Client: The target is the MaoC-like domain-containing protein from Microvirga: MAEPLRVRQASDLGQFLHQPLGPTAWRRVGQDAITAFAALTTDPQWIHVDLARAADELSGGRTIVPGHLLLALLPSLVRETYVVTEARSSWLAALRNVRFRQAIGCDAPFRLCGRLLAVRQRGLTTFVEMQCELVLADRTVAMEVHRVDAFRS

The starting minibinder is: MDPSMTRKEKISAIYAEVIEKQNDAIDKVLKAAGDDDFAPETEAALLQVTKDFHAEYKRRIKALDQ

Predicted structure:
């Protein structure tokens, strides 16, 4: 398991543009988490929560991790690729160009591969733009997103 | 398996049993890999575990419906 890239200030990330970040450790999402997320978001679609129907009707035979849950996992996954150790605070500024190319099945392993696209300083705030991909064990890219985080010094 | 269970309950039980075996296998693969998550052998082993789950789960479901 690779250590995350560590910088003191977000602006220091500029020297690592276009270099690969991660991949993270392999992640899995179990049925209990999927069902809880679907209930929390009041969207318990059968493809996420109905094991019997998934066995009969879905090609992988397993339920599918909700796409929004995959997006919700990004902060912890990104933290495995880089950390800004002296930021006063940080927040999600944008998610752009989200594409779901392949379903990720319940308990199927995936990991995040990333690449820094830009580092833009605006006053005391630095915006860090990262291309993120969730990649399956067969190297299929299941999800891609252009994520922007803001760091305050 | 309790013969009074519905088909839905039986499938859920089968899934739980098969996924437990898959997760144990994944944990073994990752423990053996240690810090070398980039190795092609690790990727191939994880893919094989996923294929084994799929095959076993389908076998168990087919047996249930006979």
């Amino acid at each position: 398991m690779a250590e995350p890239l560590r910088v003191r200030q977000a602006s220091d990330l500029g020297q690592f543009l276009h270099q690969p970040l991660g991949p993270t450790a392999w992640r899995r999402v179990g049925q209990d988490a999927i069902t809880a997320f679907a209930a929390l978001t009041t969207d318990p679609q059968w493809i996420h929560v109905d094991l019997a129907r998934a066995a009969d009707e879905l090609s992988g035979g397993r339920t599918i991790v909700p796409g929004h849950l995959l997006l919700a996992l990004l902060p912890s996954l990104v933290r495995e690729t880089y950390v800004v150790t002296e930021a006063r605070s940080s927040w999600l500024a944008a998610l752009r160009n989200v594409r779901f190319r392949q379903a990720i099945g319940c308990d199927a392993p995936f990991r995040l591969c990333g690449r820094l696209l830009a580092v833009r300083q605006r006053g005391l705030t630095t915006f860090v733009e990262m291309q993120c991909e969730l990649v399956l064990a067969d190297r299929t890219v299941a999800m891609e997103v252009h994520r922007v985080d803001a760091f305050r010094s | 398996m309790d013969p009074s269970m519905t088909r839905k309950e039986k499938i859920s039980a089968i899934y739980a049993e098969v996924i437990e075996k898959q997760n144990d296998a994944i944990d073994k693969v990752l423990k053996a890999a240690g810090d070398d998550d980039f190795a092609p052998e690790t990727e191939a082993a994880l893919l094989q575990v996923t294929k084994d789950f799929h095959a076993e789960y389908k076998r168990r479901i087919k047996a249930l419906d006979q």

Consultant: All the structures and outcomes here are computed, and none is measured by experiment.

Client: What happens with p.Ile19Met and p.Asp37Gln in the binder?

Consultant: This mutant comes out ahead in the prediction, and both substitutions stay. In helix 1, Met19 keeps isoleucine's contact with target Asp107 and also reaches Arg62. In the loop, Gln37 gives up a backbone hydrogen bond to target Arg111. Elsewhere, binder Asn23 adds hydrogen bonds, Thr50 meets target Pro109, and binder Phe53 leaves target Arg62. Methionine's reach may help, but neither substitution can be credited alone.

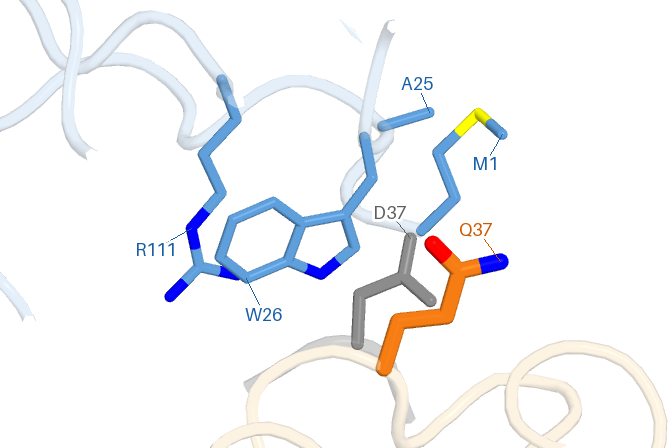
Binder p.Asp37Gln near target Ala25, Trp26 and Arg111, with the old side chain gray, the new one orange and target residues blue. In every panel, a dashed line is a polar contact in that particular model; the text follows the consensus of the predictions, so the two can differ.

Client: What about p.Asn23Trp in helix 1?

Consultant: Computed binding goes down, so Asn23 stays. Its small amide sits among hydrogen bonds to target Arg28 and Asp107, whereas the mutant has no reliable placement. A bulky indole probably cannot fit that polar arrangement.

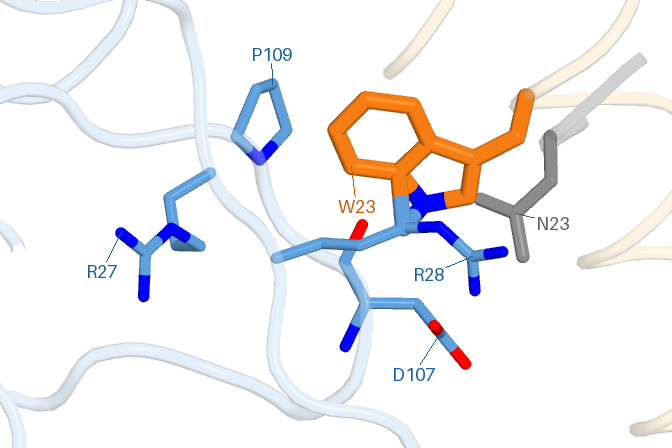
Binder p.Asn23Trp beside target Arg28, Asp107 and Pro109.

Client: And p.Leu30Ala, p.Pro40Glu and p.Tyr57Phe together?

Consultant: They bring a large predicted loss and are discarded. Binder Leu30 rests against target Trp26, Pro40 grazes target Arg139, and Tyr57 lies on target Ala55 and Gly61. Alanine may leave the tryptophan poorly covered, but the mutant's position is uncertain and the effects cannot be separated.

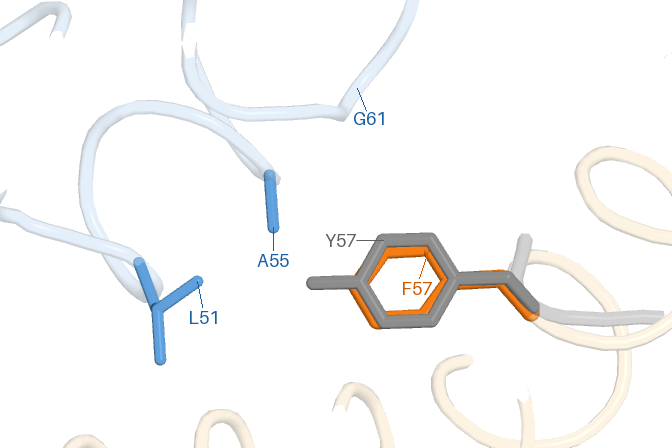
Binder p.Tyr57Phe, overlaid on the earlier pose, near target Leu51, Ala55 and Gly61.

Client: How do p.Leu46Phe and p.Tyr57His fare in helix 2?

Consultant: The pair falls far behind in the prediction and is dropped, with no dependable model of the complex. Binder Leu46 nestles against target Trp26, where a rigid ring might crowd it. Histidine is also more polar than Tyr57, possibly a poor match for target Ala55 and Gly61.

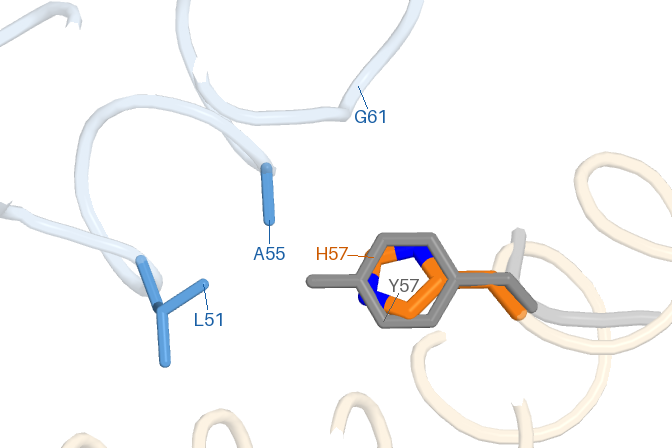
Binder p.Tyr57His, overlaid on the earlier pose, with target Leu51, Ala55 and Gly61.

Client: What does p.Phe38Asp do in the loop?

Consultant: It gives a predicted gain and joins the best design so far. Phenylalanine lies against target Met1, Ala2 and Pro23. Aspartate keeps the Pro23 contact and forms a salt bridge with target Arg111, while binder Gln37 settles onto target Trp26 and hydrogen-bonds to its backbone. Pairing with the arginine seems worth more than the lost nonpolar surface.

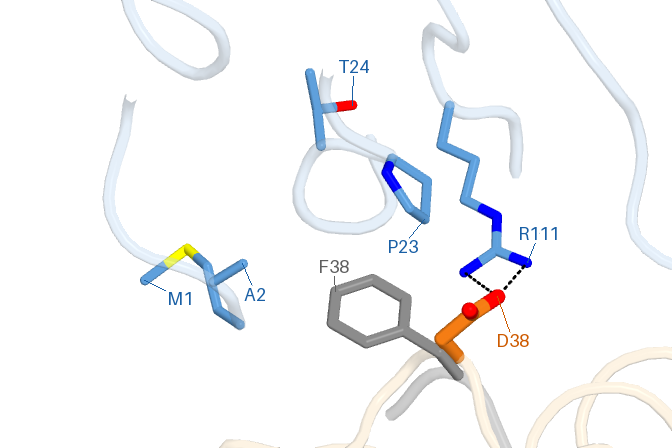
Binder p.Phe38Asp among target Met1, Ala2, Pro23 and Arg111.

Client: What about p.Glu43Ala in helix 2?

Consultant: That mutant comes out behind in the prediction, so Glu43 remains. The glutamate forms salt bridges with target Arg111 and Arg139, while alanine merely touches target Trp26. This positively charged patch appears to favor an acidic partner.

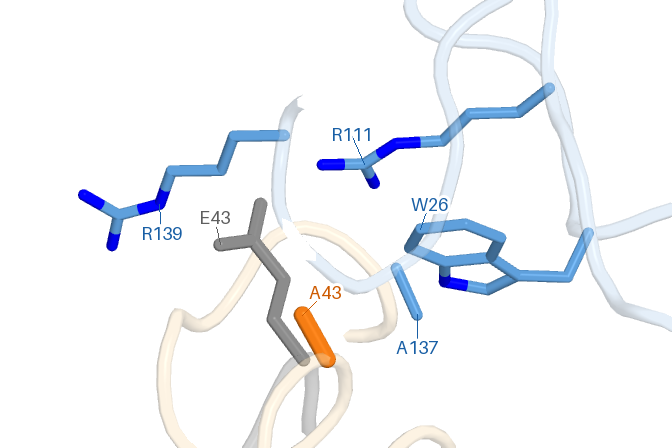
Binder p.Glu43Ala near target Trp26, Arg111 and Arg139.

Client: And p.Asp35Leu with p.Leu46Phe and p.Lys58Asn?

Consultant: Computed binding drops sharply, and none is kept. Binder Asp35 makes a backbone hydrogen bond with target Met1, Leu46 contacts target Trp26, and Lys58 skims the target stretch from Leu58 to Gly61. No trustworthy arrangement emerges for the mutant. Phe46 again accompanies a large loss, which casts suspicion on it without isolating it.

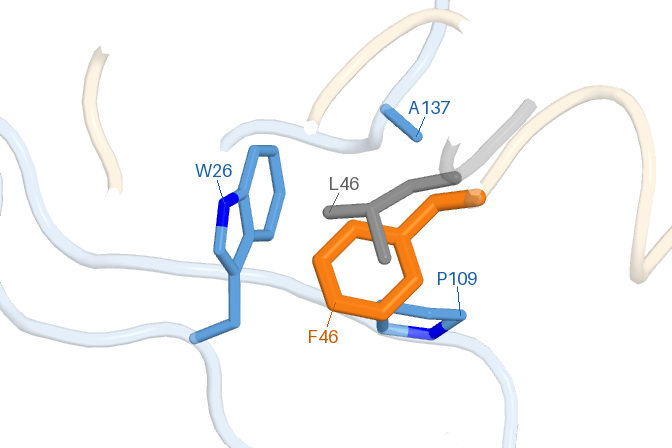
Binder p.Leu46Phe beside target Trp26, Pro109 and Ala137.

Client: How does p.Thr42Val fare in helix 2?

Consultant: Computed binding goes up, and Val42 is carried forward. Both side chains only brush target Trp26, so the contacts do not explain the gain. Replacing a hydroxyl with a methyl might suit the edge of the aromatic ring.

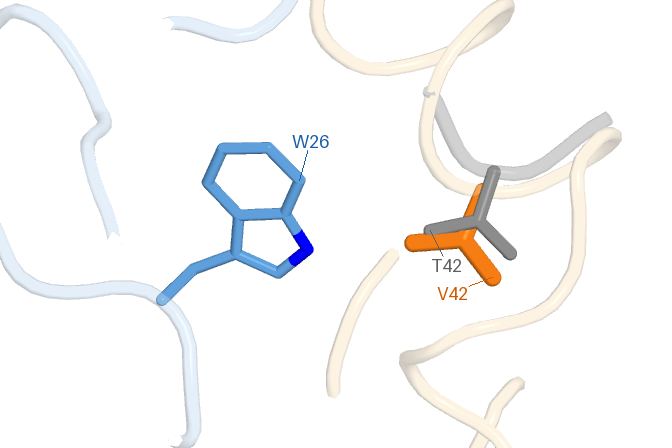
Binder p.Thr42Val next to target Trp26.

Client: What follows from p.Lys8Glu and p.Asp27Ile in helix 1?

Consultant: The result is a large predicted loss, so both are set aside, and the mutant cannot be placed reliably. Binder Lys8 touches target Ala52, and a glutamate there might be repelled by nearby target Asp50. Isoleucine cannot replace the salt bridge from binder Asp27 to target Arg28. Either could contribute.

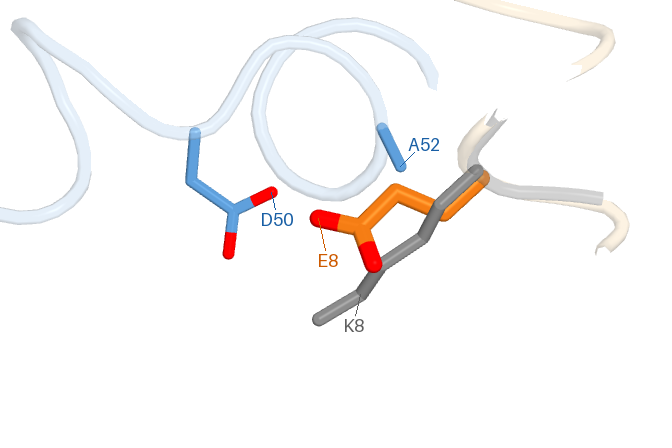
Binder p.Lys8Glu, overlaid on the earlier pose, near target Asp50 and Ala52.

Client: And p.Asp35Ser in the loop?

Consultant: The prediction is essentially unchanged, and Asp35 is retained. Both residues hydrogen-bond to target Met1 from backbone to backbone, which probably explains why the side chain matters little in this swap.

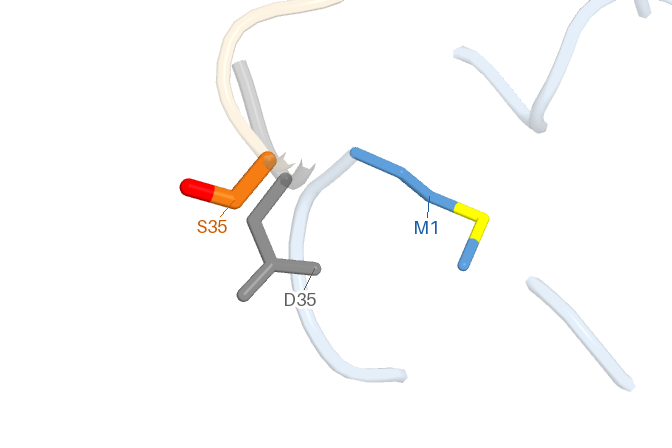
Binder p.Asp35Ser beside target Met1.

Client: What about p.Gln37Lys?

Consultant: It comes out behind the best design so far in the prediction and is not adopted. Binder Gln37 lies on target Trp26 and hydrogen-bonds with it, whereas Lys37 has just a backbone hydrogen bond to target Arg111. Binder Leu46 also leaves target Pro109, and binder Asp65 approaches the like-charged target Asp56. The neutral amide seems better suited to this spot.

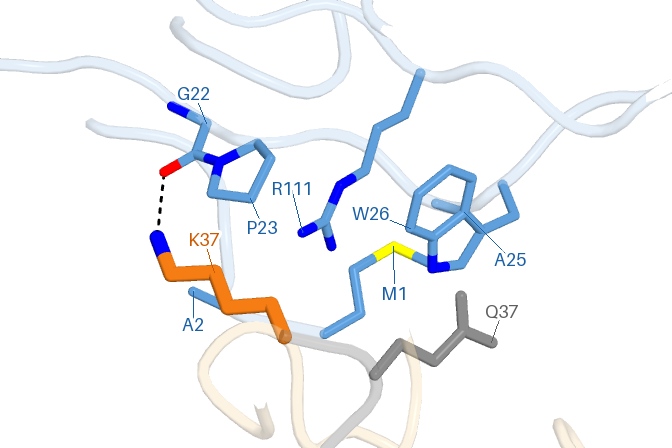
Binder p.Gln37Lys near target Ala25, Trp26 and Arg111.

Client: How do p.Tyr15Lys and p.Asp38Val do together?

Consultant: They land far behind in the prediction and are discarded, with no convincing binding geometry. In helix 1, Tyr15 presses against target Leu51 and Cys106 and hydrogen-bonds to Asp107. Lysine lacks that broad ring, and Val38 cannot form a salt bridge with target Arg111, so both are plausible causes.

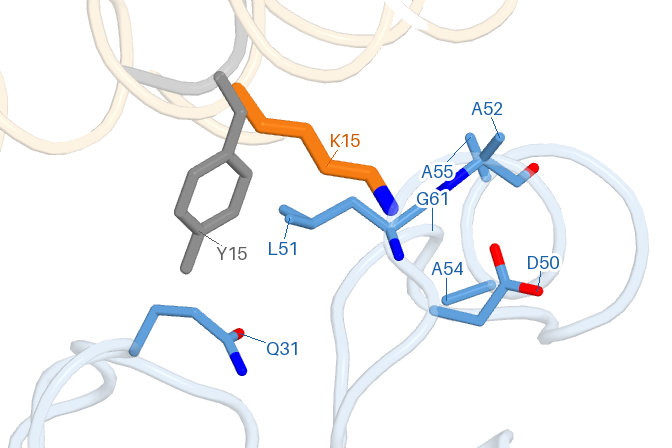
Binder p.Tyr15Lys, overlaid on the earlier pose, near target Gln31, Asp50 and Leu51.

Client: And p.Arg7Tyr, p.Tyr15Ile and p.Lys58Asn?

Consultant: Computed binding goes down steeply, so none stays. Tyr7 lacks the charge that pairs binder Arg7 with target Asp56, Ile15 lacks tyrosine's ring and hydroxyl, and Asn58 shortens a peripheral side chain. The mutant's placement is too uncertain to show which matters.

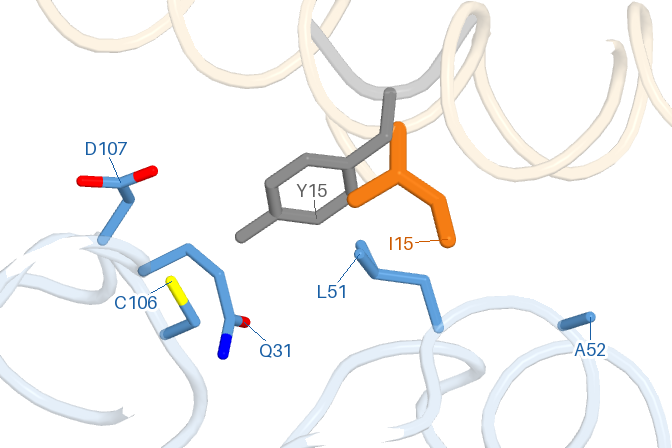
Binder p.Tyr15Ile, overlaid on the earlier pose, with target Leu51, Cys106 and Asp107.

Client: What happens with p.Arg7Lys, p.Asp35Glu and p.His54Met?

Consultant: This mutant is about level in the prediction, and the best design so far stands. Binder Lys7 loses the salt bridge to target Asp56, and Glu35 only grazes target Met1. In helix 2, Met54 trades histidine's hydrogen bond to the target Gly60 backbone for packing against Gly61 and Arg62. Binder Gln37 also loses its bond to the target Trp26 backbone. The new packing may offset these losses, or they may matter little.

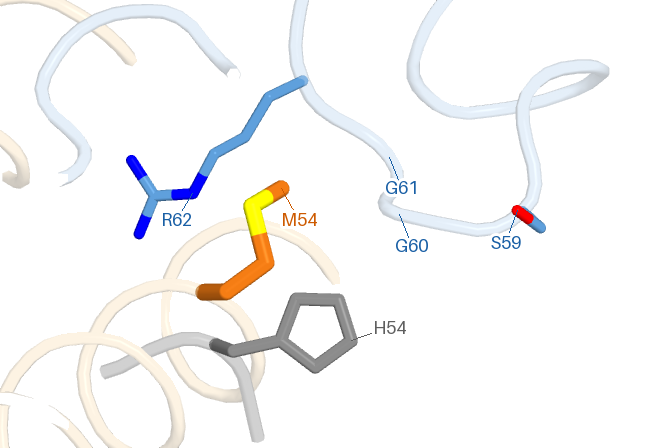
Binder p.His54Met beside target Gly60, Gly61 and Arg62.

Client: What about p.Lys8Tyr, p.Leu30Ala and p.Gln37Trp?

Consultant: A large predicted loss rules them out, and the modelled complex is unreliable. Binder Lys8 gives way to a bulky ring beside target Ala52, while Leu30 and Gln37 both normally contact target Trp26. Shrinking one and enlarging the other may spoil the fit around it.

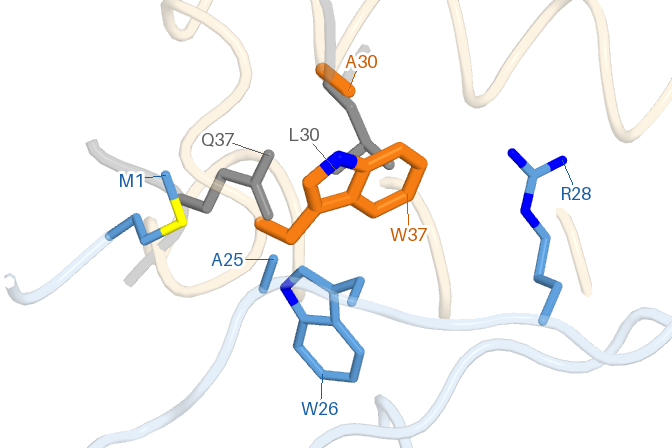
Binder p.Gln37Trp and p.Leu30Ala, overlaid on the earlier pose, near target Ala25, Trp26 and Arg28.

Client: And p.Met19Pro, p.Leu30Met and p.Asp36Asn?

Consultant: In the prediction they trail far behind and are dropped, with no clear position on the target. Binder Met19 leans on target Arg62, Leu30 on target Trp26, and Asp36 hardly reaches target Met1. Proline lacks a backbone NH and could kink helix 1, making it a likely but unproven cause.

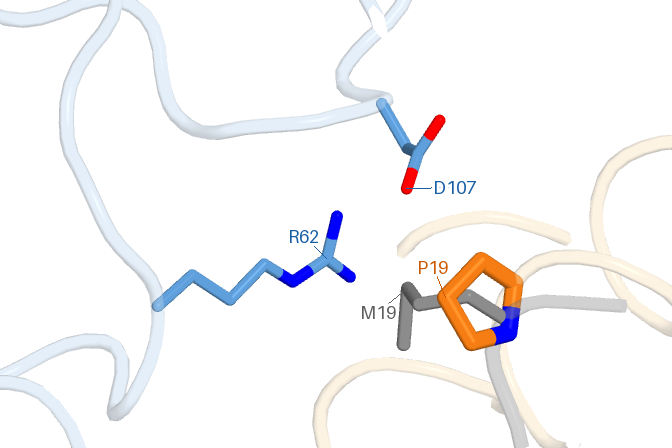
Binder p.Met19Pro near target Arg62 and Asp107.

Client: How does p.Lys58Ser fare in helix 2?

Consultant: It shows a predicted loss, so Lys58 stays. Lysine lightly touches target Ala55, Leu58, Ser59 and Gly61, while serine makes no lasting contact. Such faint contacts explain little, though lysine's length or its greater tendency to form a helix may help.

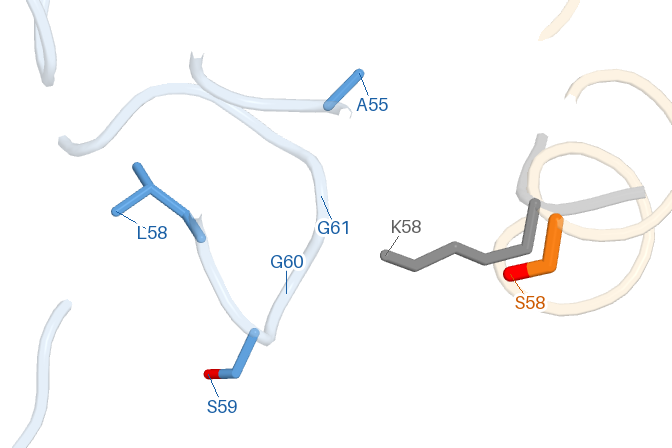
Binder p.Lys58Ser near target Ala55, Leu58, Ser59 and Gly61.

Client: What do p.Ile11Val, p.Ser12Thr and p.Tyr57Leu do?

Consultant: They give a large predicted gain, and all are carried forward. In helix 1, Val11 keeps target Ala52 but releases Leu51, which binder Thr12 now contacts more fully than serine does. In helix 2, Leu57 covers target Ala55 as well as Gly61. Binder Tyr15 leaves target Cys106 to lie against Arg62 and hydrogen-bond with Thr63, through both its backbone and side chain. Meanwhile, binder Met19 leaves target Arg62, and binder His54 loses its hydrogen bond to target Gly60. The smaller residues at 11 and 57 may let this region settle better, but the credit belongs to the set.

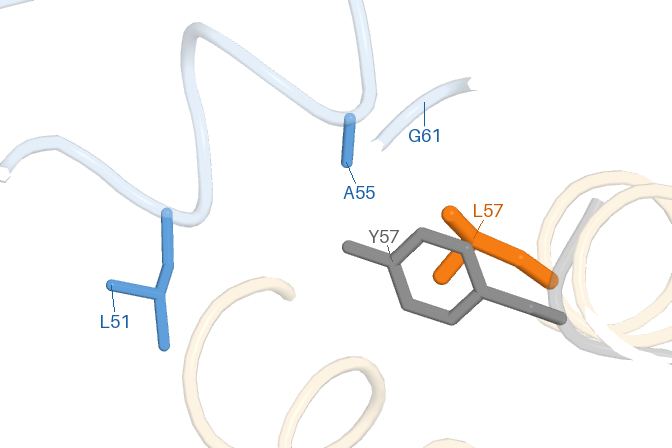
Binder p.Tyr57Leu beside target Leu51, Ala55 and Gly61.

Client: And p.Gln37Gly?

Consultant: Computed binding falls a long way, so Gln37 remains. It lies against target Ala25 and Trp26 and hydrogen-bonds to the Trp26 backbone. Glycine removes the side chain and may loosen the loop, and the mutant has no dependable placement.

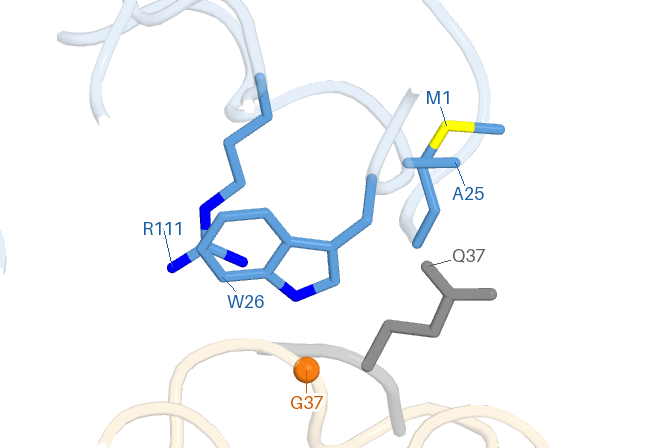
Binder p.Gln37Gly near target Ala25, Trp26 and Arg111.

Client: Which design is best overall?

Consultant: It carries p.Ile11Val, p.Ser12Thr, p.Ile19Met, p.Asp37Gln, p.Phe38Asp, p.Thr42Val and p.Tyr57Leu, and comes out far ahead of the start in the prediction, with a confidently modelled interface. Its sequence is: MDPSMTRKEKVTAIYAEVMEKQNDAIDKVLKAAGDDQDAPEVEAALLQVTKDFHAELKRRIKALDQ

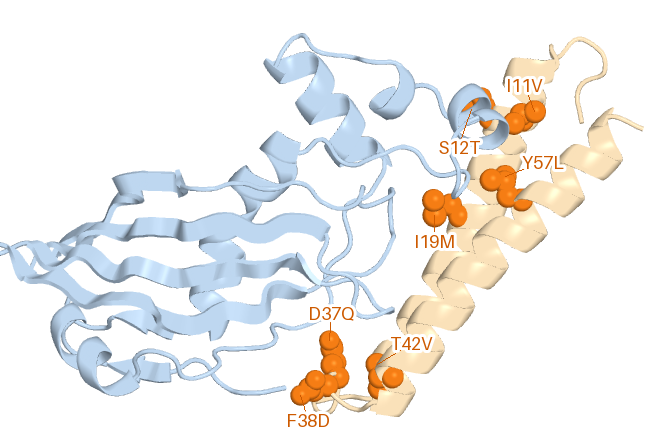
The final complex, with the target pale blue, the binder pale orange and side chains that differ from the start as orange spheres.

Client: What does this target want from a binder?

Consultant: The predictions favor acidic binder residues facing the target's arginines: Asp38 at Arg111, Glu43 at Arg111 and Arg139, and, less directly supported, Asp27 at Arg28. Around target Trp26 they favor binder Gln37, with nonpolar Leu30, Val42 and Leu46. Binder Asn23 supplies a small amide for target Arg28 and Asp107.

Near target Leu51, Ala52 and Ala55, they favor the compact binder set of Val11, Thr12 and Leu57, with Tyr15 offering its ring and hydrogen bonds toward target Arg62 and Thr63. Binder position 35 accepts serine, while 58 prefers lysine to serine.

They disfavor tryptophan at binder position 23, alanine at 43, and lysine or glycine at 37. Phe46, Ala30, Pro19 and replacing Tyr15 also look risky, though that evidence comes only from combined substitutions.